Interviewer: The target is a DUF3939 domain-containing protein from Bacillaceae: MFFRKARKENKKKEEEEEEVVKEIEATIEEVRTAVNEFALNLDNGISLRSIVLDTHEIDFELLHSYLGGKPNKPFYMSKETFEVFEDPDYPKHIDHCQIACDQYFLETGEEPIVQGDKTRTISYFKLKNYLVKNPPFELFLDPNDRMVTHRKKSN

The starting binder is a nanobody, numbered sequentially along its chain: QVQLVESGGGLVQAGDSLRLACAASGISISNAAMGWFRQAPGKEREYIARIRPVSDITYYADSVKGRYTISRDNAKNTAYLQMNSLKPEDTANYYCAAVLGYFRLDSESDYNYWGQGTQVTVSS

Predicted starting complex, target first:
């Protein structure tokens, strides 16, 4: 952030300091770790959303120093839950579903889950007035915070 | 490292209001889910409120819904719990807790960071 803001004003000196950032192979676990380290070092009031592009792709320009380079393939992150994925479709559908679940709960006072389902599967039928397009996979509602997750839970 | 320090507890009468504060250091609360828990003597710790790391969306246990409000002030790096219409049943030690949002892959985990607690006592 400071680097981008000062770029034009210190062009001569900063051009001498710019280096080509190498491409690396990175695992999703390594990317998650880098995101964690970046988040812990953010100044107060700076949102982690700042590293997520409109496509949900993670902007590694801010993270490559935590990884030793830029990953040679894209990784994605949800804006509502800050979960990292290799598949671009998960974060998009999770974010839309989270907004729909929140609206449903605010308006009805009820959770939009399949009746009697112990795994708390989200009912896209209950969400038909809140969700423009149904996700092509099952999503679940966390019992402690009502956050949407793709991970099925026991109990 | 990460520290959460609760304040604002005390002795009040039924029907009173009280505001708890949770000052955070070593973590930006704008990127963390913040929660409040309470524990009455001889009882299990009870989840009572949460505010999300990205939005203003809040969640409340049924026992406090309509009476308590969780909020945050990102500039002060502080979360708050406004408690209204207090009842003797609300007597407990109140804890602030935090988790970074990217921990959603470990969604079965409890909050990773905890304060030491602040006592609230509500007399009849």
């Amino acid at each position: 952030m400071f680097f981008r803001k000062a770029r034009k004003e210190n062009k001569k000196k900063e051009e001498e300091e710019e280096e080509v950032v190498k491409e690396i192979e990175a695992t999703i676990e390594e990317v998650r770790t880098a995101v964690n380290e970046f988040a812990l070092n953010l100044d107060n009031g700076i949102s982690l959303r700042s590293i997520v592009l409109d496509t949900h792709e993670i902007d590694f320009e801010l993270l490559h120093s935590y990884l030793g380079g830029k990953p040679n393939k894209p990784f994605y992150m949800s804006k509502e839950t800050f979960e990292v994925f290799e598949d671009p479709d998960y974060p998009k559908h999770i974010d839309h579903c989270q907004i729909a679940c929140d609206q449903y709960f605010l308006e009805t006072g009820e959770e939009p889950i399949v009746q009697g389902d112990k795994t708390r599967t989200i009912s896209y039928f209950k969400l038909k007035n809140y969700l423009v397009k149904n996700p092509p996979f099952e999503l679940f509602l966390d019992p402690n915070d009502r956050m949407v997750t793709h991970r099925k839970k026991s109990n | 490292q990460v520290q959460l320090v609760e304040s604002g507890g005390g002795l009040v009468q039924a029907g009173d209001s009280l505001r708890l504060a949770c000052a955070a250091s070593g973590i930006s609360i704008s990127n963390a889910a913040m929660g409040w828990f309470r524990q009455a003597p001889g009882k299990e710790r009870e989840y009572i409120a949460r505010i999300r790391p990205v939005s203003d969306i809040t969640y409340y246990a049924d026992s406090v819904k309509g009476r308590y409000t969780i909020s945050r002030d990102n500039a002060k790096n502080t979360a708050y719990l406004q408690m209204n219409s207090l009842k003797p049943e609300d007597t407990a030690n109140y804890y602030c807790a935090a988790v970074l949002g990217y921990f959603r892959l470990d969604s079965e985990s409890d909050y990773n960071y905890w304060g030491q607690g602040t006592q609230v006592t509500v007399s009849s």

Where does it sit?

Designer: CDR1 lies against the target's I46 to L48, CDR2 spans F82, D102 and the stretch from D145 to M147, and CDR3 reaches L40 and D142. All structures and binding outcomes here are computed, not measured.

Interviewer: What does R52Y, in CDR2, do to predicted binding?

Designer: Predicted binding suffers. Arginine forms a salt bridge with the target's D102, hydrogen-bonds to its R146 backbone and rests against Q98 and M147. Tyrosine yields no reliable pose, plausibly because it lacks that charge and flexible reach. R52 stays.

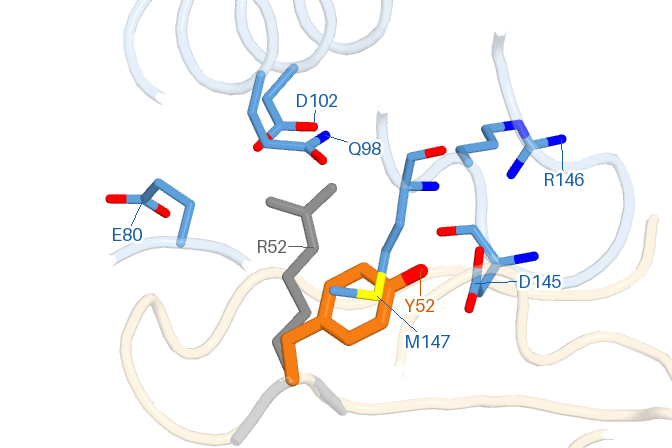
R52Y overlaid on the earlier pose near target D102, R146 and M147, with the old side chain gray, the new orange and target residues blue. Only one of the repeated predictions is pictured each time, with dashes for its possible hydrogen bonds; a bond that most other predictions lack is treated as absent in the text.

Interviewer: How does R50A, also in CDR2, affect computed binding strength?

Designer: Predicted strength decreases. R50 pairs with the target's acidic D145, which alanine cannot do, and the binder's placement becomes uncertain. That salt bridge probably anchors the loop, so arginine remains.

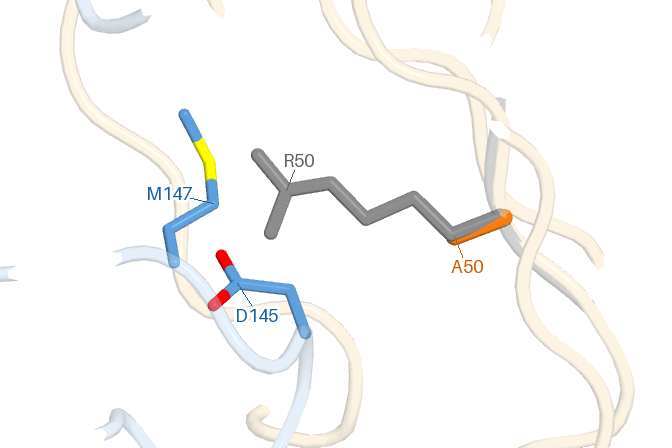
R50A overlaid on the earlier pose, beside target D145 and M147.

Interviewer: Would L105Q with S107D, in CDR3, be expected to raise or lower binding?

Designer: They are predicted to raise it, and both carry forward. Position 105 trades a glancing contact with the target's R151 for one with K153, while 107 has no lasting contact either way. Framework Y47 now meets target N144, but the contacts hardly explain the gain.

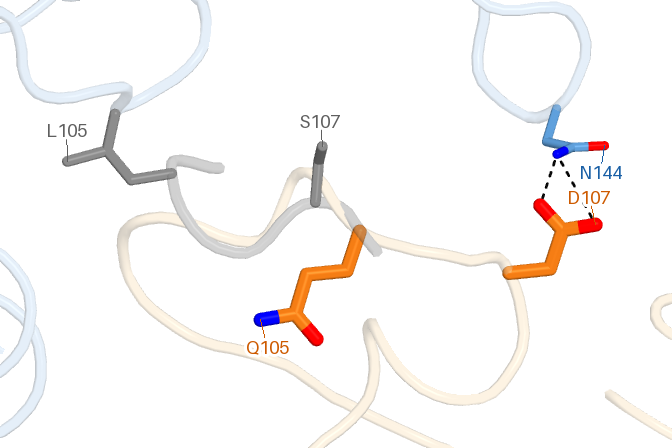
L105Q and S107D near target N144, with the old binder overlaid on the new pose.

Interviewer: What about I27H in CDR1, with D56G and I57G in CDR2?

Designer: Predicted binding improves, so all three are kept. Isoleucine only grazes the target's L40, whereas histidine packs there and hydrogen-bonds to its backbone. Binder S28 and S30 gain bonds to the backbone of target L40 and G45, and N31 reaches F82. Position 56 makes no steady contact before or after, and 57 loses its packing on target D102. The tighter CDR1 fit may matter, though no edit is isolated.

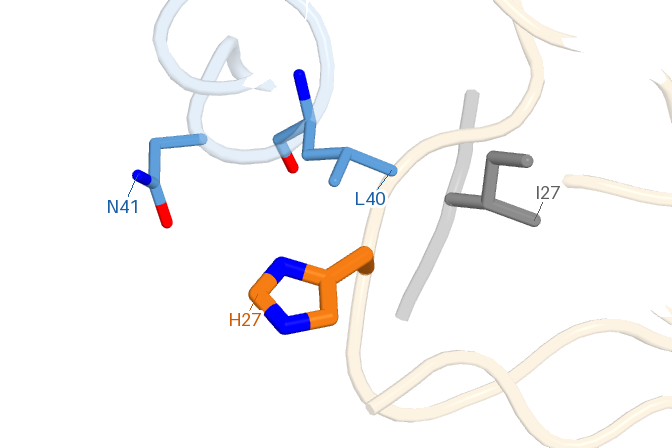
I27H beside target L40 and N41.

Interviewer: What is the impact of V54G, in CDR2?

Designer: Predicted strength falls sharply. Valine nestles against the target's E80 and F82; glycine leaves that surface uncovered. R52 also loses a hydrogen bond to target Q98, and CDR3 loses contacts, suggesting this small hydrophobic side chain steadies the wider interface. V54 stays.

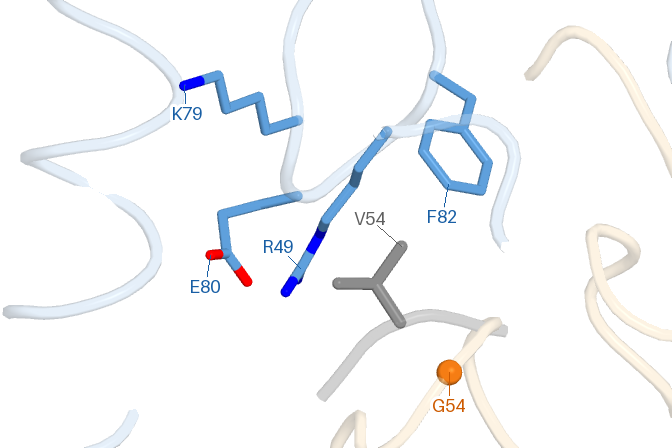
V54G near target R49, E80 and F82.

Interviewer: How would H27I with Q105G compare with the best design so far?

Designer: The pair is expected to lower binding, so neither is kept. Isoleucine still touches the target's L40 but cannot hydrogen-bond, and the S28 and S30 bonds disappear too. Glycine at 105 gives up only faint contacts with target D142 and K153. I suspect the histidine matters more, but these edits come together.

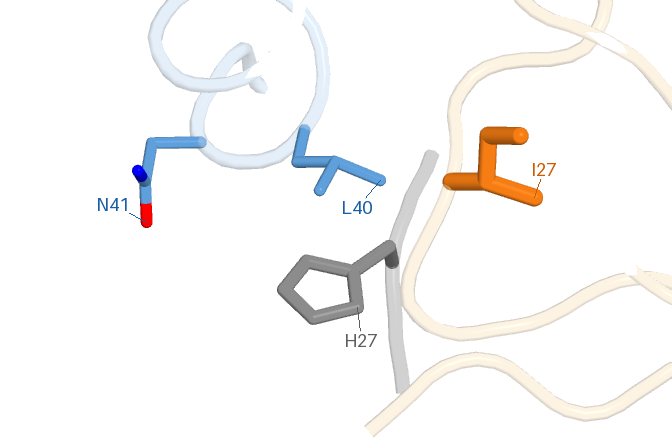
H27I beside target L40 and N41.

Interviewer: How do Y59K in CDR2 and F103G and R104H in CDR3 affect modelled binding?

Designer: Predicted binding suffers badly, and all are dropped. Y59 lies along the target's P143 to D145, F103 covers M147, and R104 brushes D142. No dependable pose remains. Removing two aromatic rings may strip too much packing, although the blame cannot be divided.

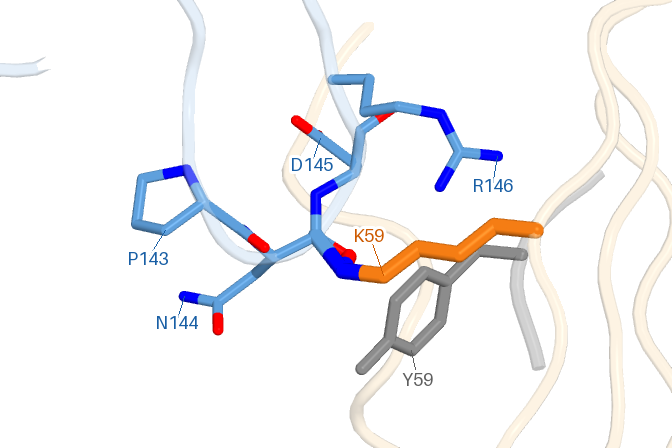
Y59K beside target P143, N144, D145 and R146.

Interviewer: What does N112Q, in CDR3, do to computed binding strength?

Designer: Predicted strength increases, and Q112 joins the best design so far. Neither amide holds a contact with the target. Binder R104 gains packing on target M147, so any benefit is presumably indirect.

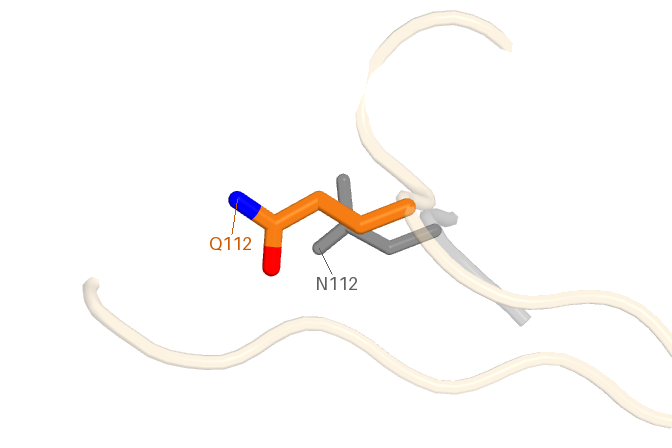
N112Q, with no target residue close enough to draw.

Interviewer: Would S28G and N31S in CDR1, with S55G in CDR2, be expected to raise or lower binding?

Designer: They are predicted to lower it greatly, so the set is discarded. S28 bonds backbone to backbone with the target's L40. N31 bonds to the I46 and L48 backbone and packs against S47, L48 and F82, while S55 bonds to E80. Afterwards there is no reliable pose. Serine may be too short to replace N31, and glycine may loosen CDR1.

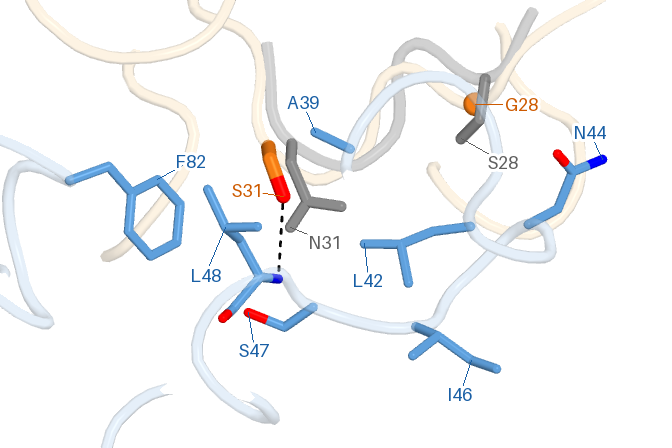
N31S and S28G near target A39, I46, L48 and F82.

Interviewer: And S28F in CDR1 with P53R in CDR2?

Designer: Predicted binding suffers severely, and neither carries forward. Both put large side chains at close contacts: S28 against the target's L40 backbone, P53 against F82. The pose becomes uncertain, perhaps through crowding or the loss of proline's rigidity.

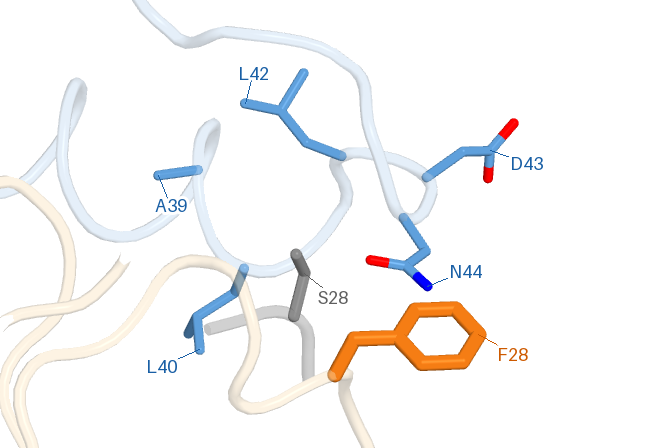
S28F near target A39, L40 and N44.

Interviewer: What is the impact of S28K alone?

Designer: Predicted strength drops steeply, again without a trustworthy pose, so serine stays. Lysine could in principle make the same backbone bond to the target's L40. With glycine and phenylalanine also appearing in poorer designs, I infer that serine's small polar side chain helps shape this loop.

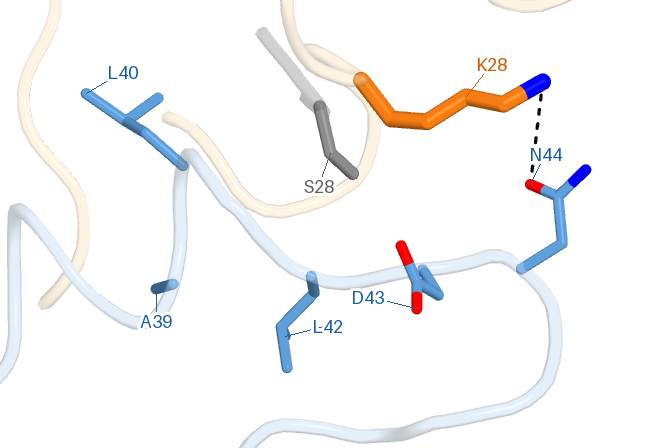
S28K near target A39, L40 and N44.

Interviewer: Which way would F103Y with R104D, in CDR3, be expected to move binding?

Designer: Up, the predictions say, and both are kept. F103 has no steady contact by now, while tyrosine lightly touches the target's D142 and M147. Position 104 gives up a D142 salt bridge and M147 packing to skim R151 and K153. Those basic target residues may suit an acid, but either edit could be responsible.

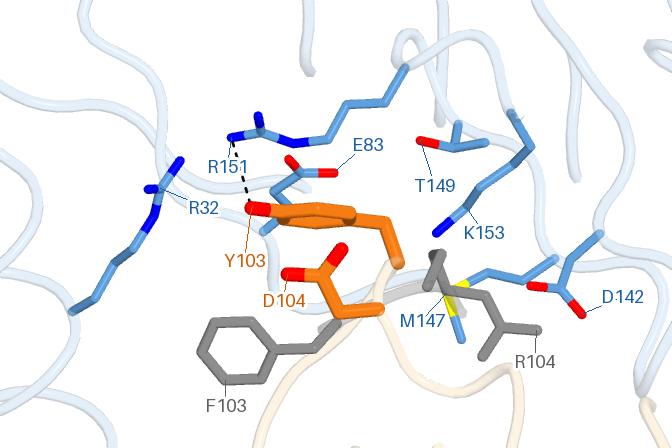
R104D and F103Y near target D142, M147, R151 and K153.

Interviewer: How does H27I, combined with D104R and Q105T, affect modelled binding?

Designer: Predicted binding suffers heavily, and none is kept. Arginine regains packing on the target's M147, and threonine loses a faint D142 contact. Isoleucine forfeits histidine's bonds to target L40 and N41, and the S28 and S30 bonds vanish again. That repetition suggests H27 organises CDR1, without proving it causes the whole drop.

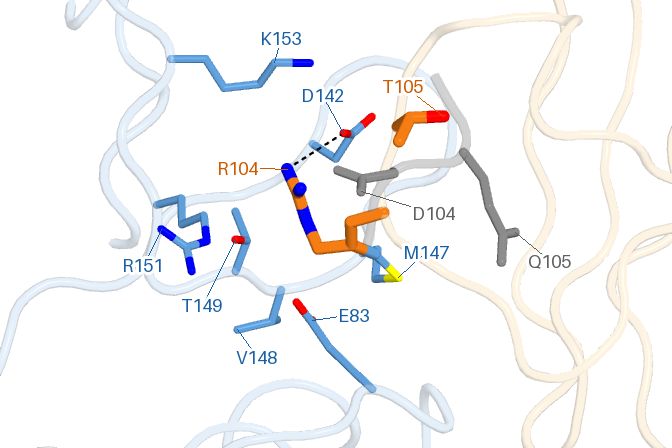
D104R and Q105T near target D142, M147, R151 and K153.

Interviewer: What does S55G by itself do to computed binding strength?

Designer: Predicted strength increases, and glycine is kept. S55 no longer contacts the target in the best design so far, and neither does glycine. Binder R50 gains a salt bridge to target D142, perhaps because CDR2 can adjust more freely. An edit from a poorer combination can thus help in another context.

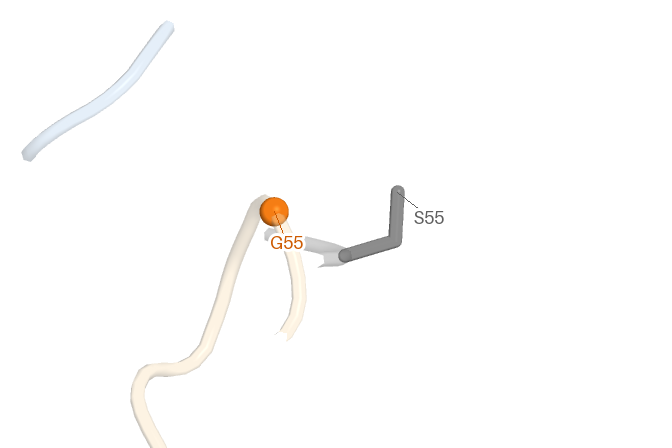
S55G, with no target residue close enough to draw.

Interviewer: Would L100S with D106W, in CDR3, be expected to raise or lower binding?

Designer: They are predicted to lower it considerably, so both are dropped. Serine keeps contact with the target's L40 but loses leucine's packing on N36. Tryptophan removes a like-charge pairing with D142 and spreads over D142 to N144, but sacrifices the K153 salt bridge. The added contacts apparently cannot offset the losses.

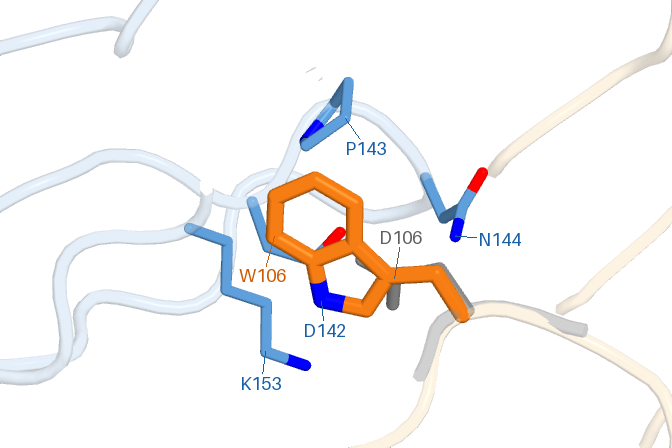
D106W beside target D142, P143, N144 and K153.

Interviewer: Which design comes out best overall?

Designer: The one carrying I27H, S55G, D56G, I57G, F103Y, R104D, L105Q, S107D and N112Q, predicted to bind far better than the start: QVQLVESGGGLVQAGDSLRLACAASGHSISNAAMGWFRQAPGKEREYIARIRPVGGGTYYADSVKGRYTISRDNAKNTAYLQMNSLKPEDTANYYCAAVLGYYDQDDESDYQYWGQGTQVTVSS

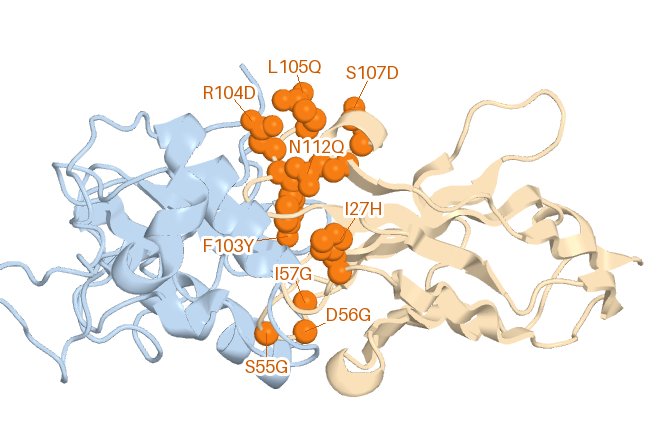
The final complex, target pale blue and binder pale orange, with side chains that differ from the start as orange spheres.

Interviewer: So what does this target want from a binder?

Designer: The predictions favor a CDR1 that hydrogen-bonds to the target's backbone from L40 to L48, using histidine at 27, serines at 28 and 30, and asparagine at 31. In CDR2, they favor R50 facing target D142 and D145, R52 facing D102, compact P53 and V54 against F82, and aromatic Y59 along N144 and D145. Glycines suit 55 to 57. In CDR3, they favor leucine at 100 against target N36 and L40, tyrosine at 103 by D145 and M147, and aspartates at 104 and 106 near K153, though these are only assessed alongside other edits.

They weigh against removing either CDR2 arginine, stripping the side chain from 54, enlarging 28, or returning isoleucine to 27.